# Minibinder variants against a Stigmatella DUF2845 domain-containing protein

The target is a DUF2845 domain-containing protein from Stigmatella.

Target sequence: MRSLVMALPVALCLLAPPSHAASLRCGTHIVSDGATRDEVLARCGEPASKDTRSVAQENKTRTGKNESTKEIVYKTFEDWTYNFGTNRLMQVVTFEDGKLVSVQSTRHGY

Starting minibinder: GITEEHLENLRNEAVEDLKKDPDLSDEELRAFVRMVAKEFVAMQYGLPLNPPFSEELRKFVEEQTEIWYKRLLPIYEEIRKEARQ

Structure prediction before any mutation:
């Protein structure tokens, strides 16, 4: 019998669901989703501007049988606008709780 | 709007970026070129560089990015090689 086929171990590389990763290119460097403010600063330098904004969120918490409370919680976002010159669109990097979560293009650079 | 001039200028600036900092590993070069390809697709179709996209749009963007990536990669490999000399 020559049919002894060694079973290959099942690869643990299960396909994760596609994620929408945010990325920004600064020269040859890439900063990605989850990067800290310091990491972005080191790779990309100082942005042209920074803004902070807060978004109110309503939380409902059960406090007992047939009882609940509502609470307003503010999430803080920080937006850094990068100007890479006239040949690229300006890029707005958004941090949520100090971590990069979004990169959006806006108007032409200067 | 987006013009052919903007696409050419984006290409030229990415080439100059690589020439100024050519000591990328192969993995770093692939990531750089893939991001440049993504920028080309975004500019070409007037799309945001990053999500959120609908599932259909995301799939289209990924397909177009892969096409450009495969076209650009050997060119940028040669540029890195020459810039290291």
């Amino acid at each position: 019998m020559r049919s002894l086929v060694m079973a290959l171990p099942v690869a643990l590389c299960l396909l994760a669901p596609p994620s929408h990763a945010a990325s920004l290119r600064c020269g040859t460097h890439i900063v990605s989703d989850g990067a800290t403010r310091d990491e972005v600063l080191a790779r990309c330098g100082e942005p042209a501007s920074k803004d902070t904004r807060s978004v109110a969120q309503e939380n409902k918490t059960r406090t007992g049988k047939n009882e609940s409370t509502k609470e307003i919680v503010y999430k803080t976002f920080e937006d850094w606008t990068y100007n890479f010159g006239t040949n690229r669109l300006m890029q707005v990097v958004t941090f949520e709780d100090g971590k990069l979560v979004s990169v959006q293009s806006t108007r032409h650079g200067y | 709007g987006i013009t052919e001039e903007h696409l050419e200028n984006l290409r030229n600036e990415a080439v100059e970026d690589l020439k100024k900092d050519p000591d990328l590993s192969d993995e770093e070069l692939r990531a750089f070129v893939r991001m440049v390809a993504k920028e080309f697709v975004a500019m070409q179709y007037g799309l945001p560089l990053n999500p959120p996209f609908s599932e259909e749009l995301r799939k289209f963007v990924e397909e177009q990015t892969e096409i450009w990536y495969k076209r650009l990669l050997p060119i940028y490999e040669e540029i890195r090689k020459e810039a290291r000399q």

All structures and effects on binding described here are computed, and none has been tested by experiment.

## 1. D17E, L18Q and D21E

In the starting binder, D17 on helix 1 forms a salt bridge with target R25 and rests against target G27. L18 grazes target T28, to which the binder's loop residue D21 donates or accepts a hydrogen bond. Lengthening both aspartates and making the leucine polar is predicted to weaken binding greatly.

No reliable bound structure emerges. Both charges survive, so side-chain reach may matter along this target loop, though the loss of leucine could equally be responsible. The starting sequence remains the working design.

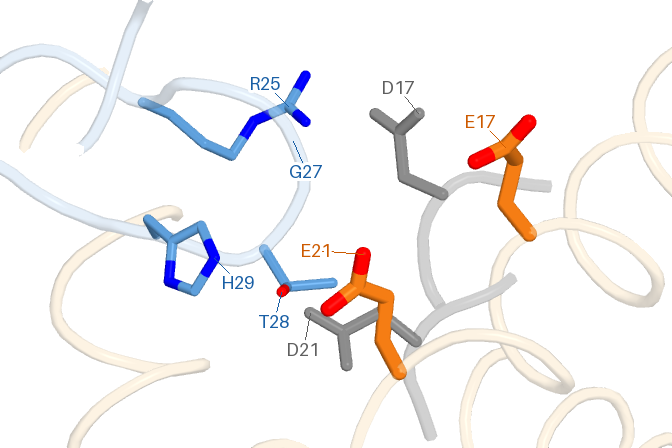
D21E and D17E laid onto the earlier design's pose near target R25, G27, T28 and H29, with old side chains gray, new ones orange and target residues blue. In every panel, a dashed line is a polar contact in that particular model; the text goes by what most predictions agree on, which may be fewer bonds.

## 2. E13L, F32I and E39P

Binder E13, on helix 1, lies against target N87 and hydrogen-bonds to it. On helix 2, F32 covers target R25 and T28, while E39 lies along R25 and forms salt bridges with it and target R88. Predicted affinity falls sharply with these replacements.

The variant cannot be placed on the target with confidence. It gives up carboxylates and an aromatic ring, and proline probably distorts helix 2, so several causes are plausible.

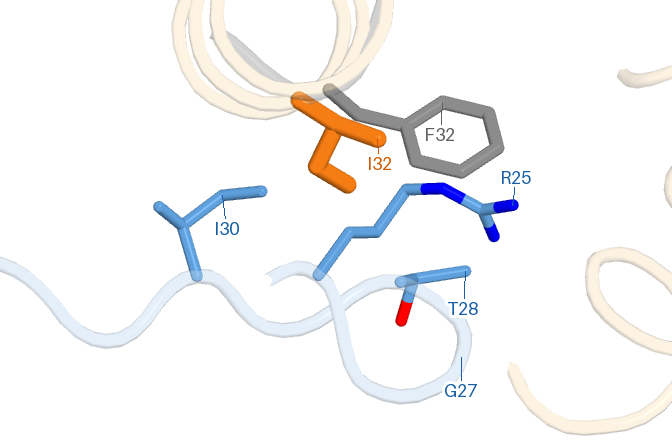
F32I laid onto the earlier design's pose, with target R25, G27, T28 and I30.

## 3. D21T, E39F and P52R

This variant replaces the aspartate bonded to target T28, the glutamate paired with target R25 and R88, and a loop proline that brushes target Q104. It is predicted to bind far worse.

Its position on the target is uncertain. Exchanging acidic residues for neutral ones while adding an arginine probably suits this arginine-bearing surface poorly.

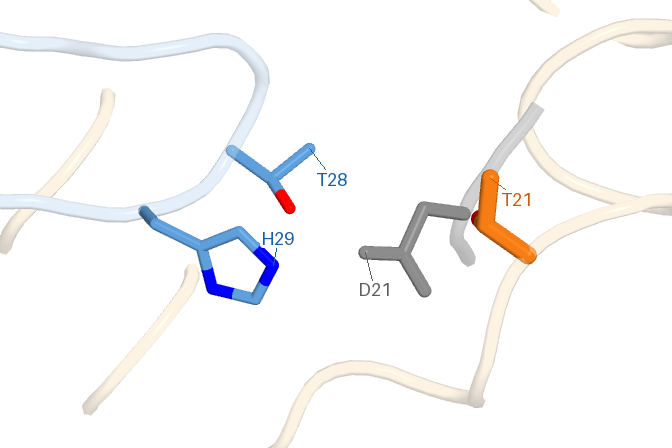
D21T laid onto the earlier design's pose beside target T28 and H29.

## 4. E39W

Here the only replacement is tryptophan for the binder glutamate that links target R25 and R88. The predicted effect is strongly negative.

No dependable pose is found, and this time the loss belongs to position 39. An indole can stack against arginine, but it cannot balance the charge, and its bulk may be hard to accommodate.

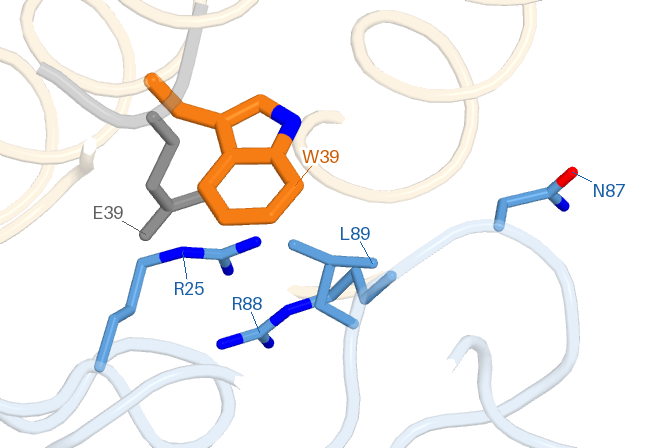
E39W with target R25, N87, R88 and L89.

## 5. A31S, E39F and L49K

Binder A31, on helix 2, makes marginal contact with target I30, and the loop residue L49 skims target S23, Q91 and S105. Both are replaced along with the salt-bridging E39, and predicted affinity decreases steeply.

Again the modeling settles on no convincing complex. By analogy with E39W, an aromatic ring in place of the carboxylate is the likeliest cause, which leaves the other replacements hard to judge.

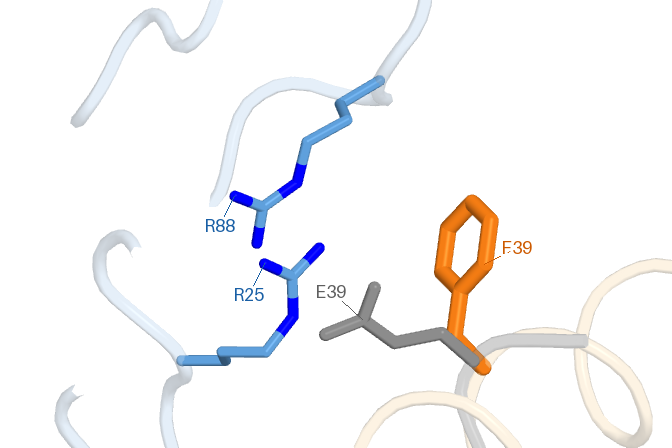
E39F laid onto the earlier design's pose at target R25 and R88.

## 6. D17N, V36D and E39D

All the replaced residues meet target R25: D17 and E39 through salt bridges, and V36, on helix 2, through nonpolar contact. The combination is predicted to weaken binding severely.

The bound arrangement is unresolved even though acidic groups remain near the arginine. Aspartate at 39 may be too short, and aspartate at 36 may put charge where a nonpolar surface is needed. Neither effect can be separated from neutralizing D17.

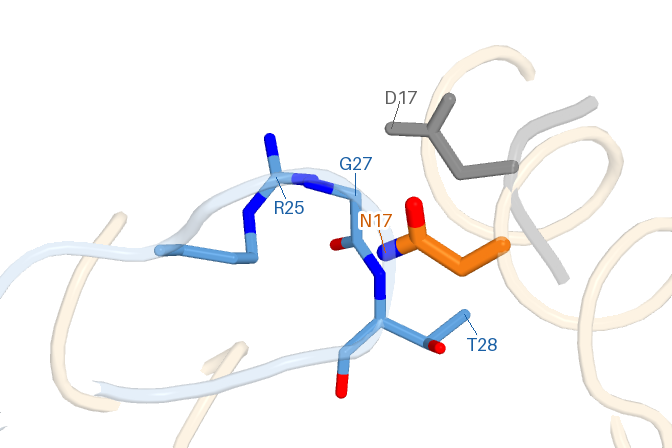
D17N laid onto the earlier design's pose near target R25, G27 and T28.

## 7. H6R, M35L and P51Y

Binder H6, on helix 1, sits against target H108, and M35, on helix 2, spreads over target S23, L24, R25 and I30. In the loop, P51 touches target H20 and makes a backbone hydrogen bond to target Q104. With these replaced, predicted affinity is essentially unchanged.

R6 stays against H108 and adds a hydrogen bond, L35 keeps the methionine's partners except L24, and Y51 has no stable contact. Binder D21, L49 and N50 pick up contacts with target T28, S105 and Q104, respectively. Gains and losses may cancel, and the replacements are not carried forward.

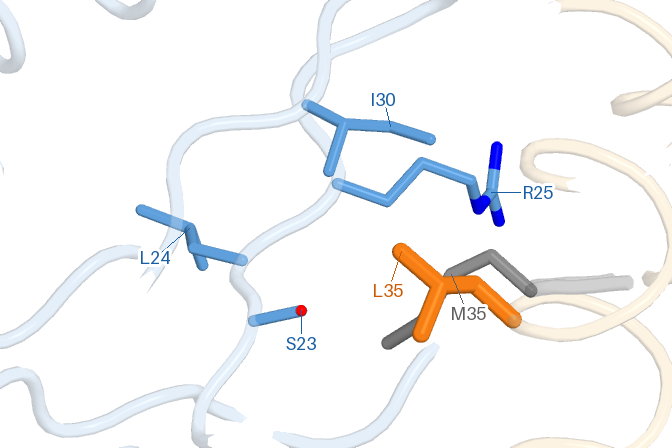
M35L with target S23, L24, R25 and I30.

## 8. E39G

Glycine removes the whole side chain that pairs with target R25 and R88. The variant is predicted to bind much worse.

It yields no trustworthy pose. Since both a very large residue and the smallest one fail here, crowding alone is an unlikely explanation. The shared loss is the glutamate, although glycine may also loosen the helix.

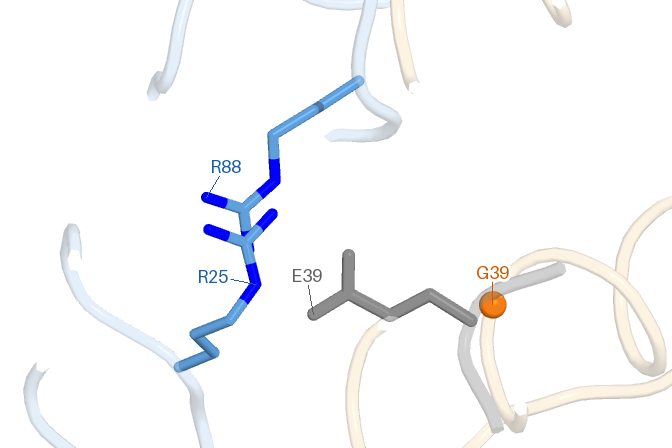
E39G laid onto the earlier design's pose beside target R25 and R88.

## 9. A31E

The small alanine on helix 2, which only just reaches target I30, becomes glutamate. Predicted affinity rises.

E31 lies against I30 without forming a salt bridge. The fuller contact may contribute, or a polar side chain may simply suit this position better than alanine. A31E enters the working design.

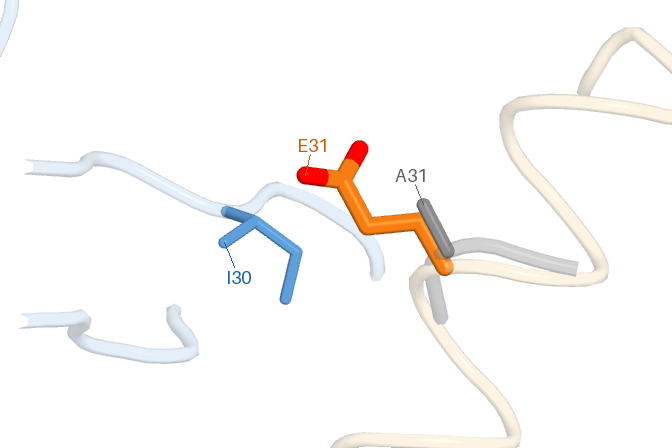
A31E beside target I30.

## 10. D26N, M43F and G46H

Binder D26, on helix 2, and G46, in the following loop, have no persistent target contacts. M43, late in helix 2, lightly touches target N87. The predicted effect of replacing them together is negative.

F43 reaches target L89 and H108, while N26 and H46 remain unengaged, so the contacts do not explain the decline. One possibility is that the loop depends on glycine's backbone freedom. The working design is unchanged.

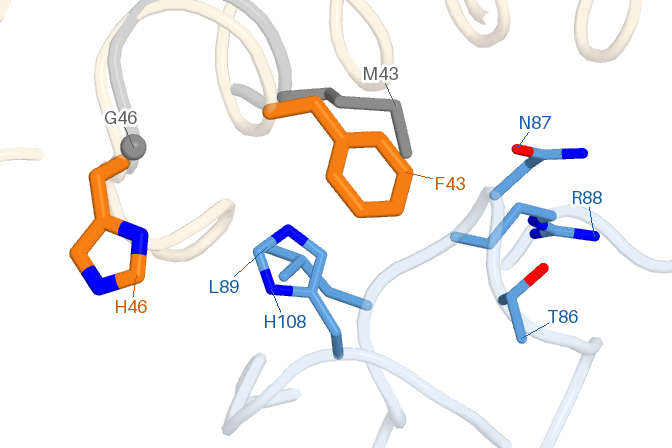
M43F and G46H, with the old binder laid onto the new pose, near target T86, N87, R88, L89 and H108.

## 11. D17K, F32Y and R58I

In the working design, D17 pairs with target R25 and touches G27, F32 covers target R25, G27 and T28, and R58, on helix 3, hydrogen-bonds to target H20. This variant's predicted affinity falls a long way.

No credible complex is obtained. Lysine at 17 could be repelled by R25, but the added hydroxyl at 32 and the lost hydrogen-bonding group at 58 may also contribute.

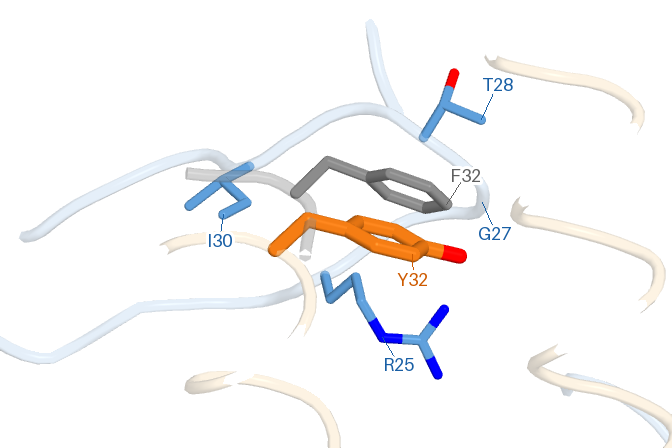
F32Y with target R25, G27, T28 and I30.

## 12. D17E, V36A and L49K

Binder D17 and V36 both contact target R25, and the backbone of L49 now hydrogen-bonds to target S105. Replacing them is predicted to weaken binding.

E17 still touches target G27 but loses the salt bridge, A36 scarcely reaches R25, and K49 only brushes S105. Binder E13 trades its hydrogen bond to target N87 for a salt bridge with R25, F32 leaves G27, and M43 meets target L89. Looser packing around R25 and the lost hydrogen bonds may outweigh those gains. The variant is set aside.

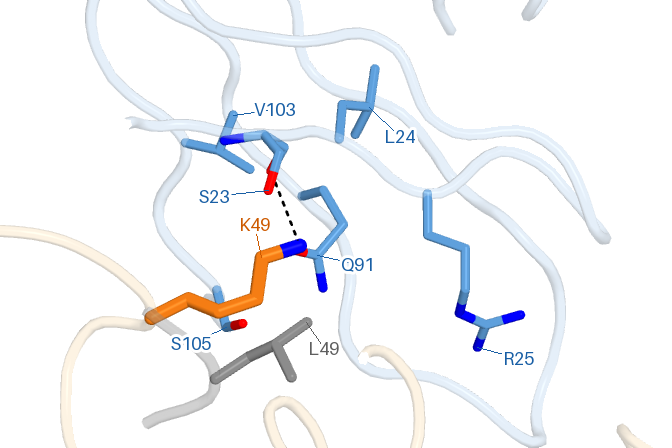
L49K with target S23, L24, R25, Q91, V103 and S105.

## 13. M43F, L47I and V61I

Binder M43 has only slight contact with target N87, and neither L47 in the loop nor V61 on helix 3 holds a lasting contact with the target. With these replacements, predicted affinity increases.

F43 nestles among target N87, R88, L89 and H108, I47 grazes L89, and I61 stays off the interface. Binder H6 now lies against N87 and hydrogen-bonds to its backbone, and E39 gains close contact with target R25. The D17 salt bridge and the L49 hydrogen bond are lost.

The ring plausibly fills a patch that methionine left open. However, M43F also appears in variant 10, with the opposite predicted effect, so it cannot take sole credit. All three replacements join A31E in the working design.

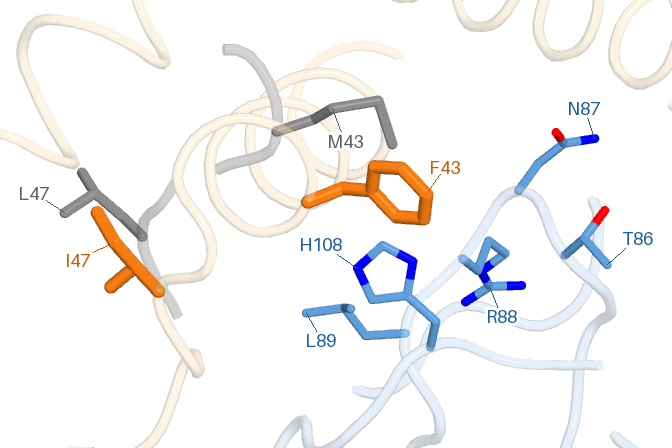
M43F and L47I near target T86, N87, R88, L89 and H108.

## 14. E13T

Threonine replaces the helix 1 glutamate that lies against target N87 and hydrogen-bonds to it. Predicted affinity decreases markedly.

T13 keeps a hydrogen bond but not the packing. Binder H6 and N9 lose their hydrogen bonds to N87, and E39 loses its packing against target R25. The return of the D17 salt bridge does not compensate. The long glutamate probably supports the whole arrangement around N87, which a short, branched residue with lower helix propensity cannot do. E13 stays.

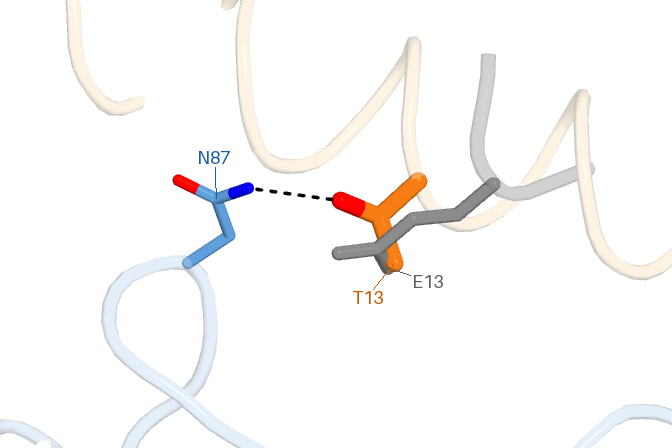
E13T beside target N87.

## 15. D17T, F32H and A42G

Binder D17 rests on target G27, F32 spans target R25, G27 and T28, and A42, on helix 2, is just within reach of target L89. The variant is predicted to bind substantially worse.

T17 shifts to T28, and G42 remains marginal at L89. H32 keeps R25 and hydrogen-bonds to the G27 backbone but no longer covers T28. Binder N50 gains contact with target S105, while E13, L18 and E39 lose packing against N87, T28 and R25, respectively. A smaller, more polar ring and a helix-weakening glycine may together loosen the fit. None of these replacements is kept.

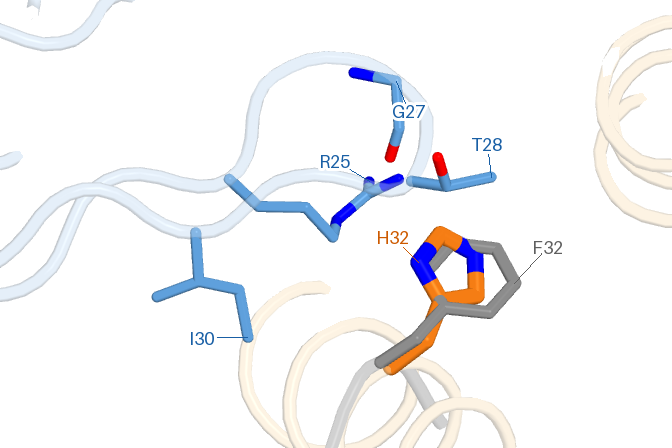
F32H with target R25, G27, T28 and I30.

## 16. E31S

The binder glutamate lying against target I30 is shortened to serine. Predicted affinity holds about level.

S31 makes only glancing contact with I30, and binder D21 gains a hydrogen bond to target H29. Neither charge nor length seems essential at 31, but the working design keeps glutamate.

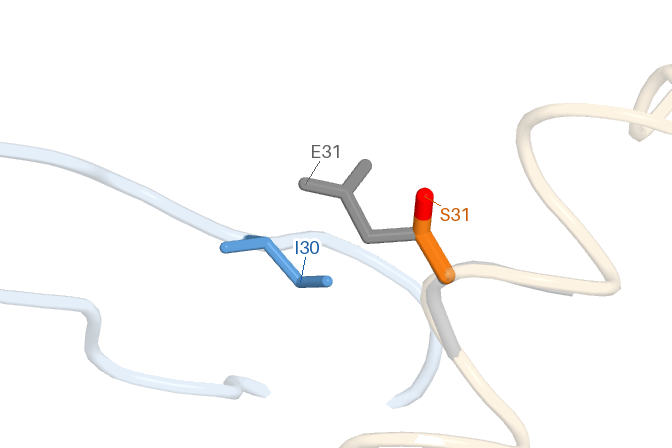
E31S beside target I30, with the old binder laid onto the new pose.

## 17. E31Q

Glutamine preserves the length of the same I30-contacting glutamate while removing its charge. The predicted effect is neutral.

Q31 touches target I30 only lightly, and binder P48 comes to rest against target S105. Together with serine, this suggests that various polar residues serve here, and that close contact with I30 does not by itself explain the A31E result. E31 is retained.

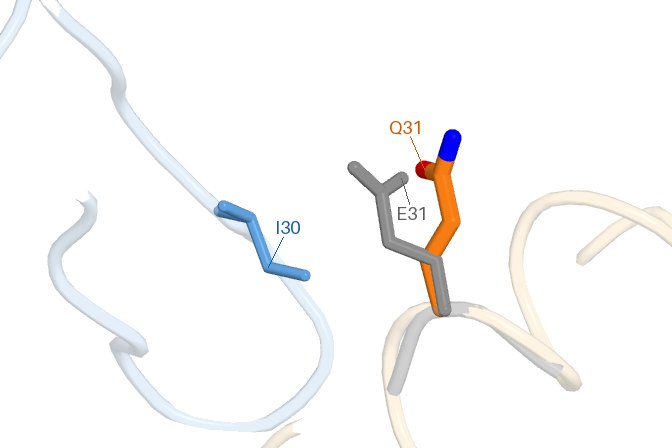
E31Q beside target I30.

## The final design and what the target favors

The best design overall is variant 13, carrying A31E, M43F, L47I and V61I. It is predicted to bind far better than the starting design, and its modeled interface is confident.

Final sequence: GITEEHLENLRNEAVEDLKKDPDLSDEELREFVRMVAKEFVAFQYGIPLNPPFSEELRKFIEEQTEIWYKRLLPIYEEIRKEARQ

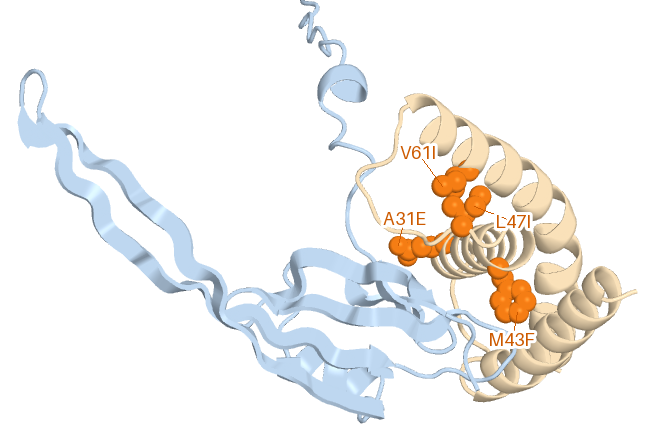
The whole final complex, with the target pale blue, the binder pale orange and side chains that differ from the start as orange spheres.

The predictions favor glutamate at binder position 39, paired with target R25 and R88, and nonpolar F32, M35 and V36 around R25. They also favor a long glutamate at 13, which works with binder H6 and N9 to hold target N87. Positions 39 and 13 have the firmest support because each was changed alone.

Phenylalanine at 43 suits the target's N87, R88, L89 and H108 patch when accompanied by I47 and I61. Position 31 accepts glutamate, glutamine or serine. Binder D17, L18, D21 and L24 line the target's G27–T28 loop, though the D17 salt bridge appears dispensable. Binder N50 meets target Q104 and S105, and P51 meets target H20.

The predictions argue against removing the carboxylate at 39 or putting threonine at 13. Replacements at 17, 21, 32 and 36 also call for caution, although they were tried only in combination. An added hydrogen bond or salt bridge is not enough if the packing around target R25 and N87 loosens in exchange.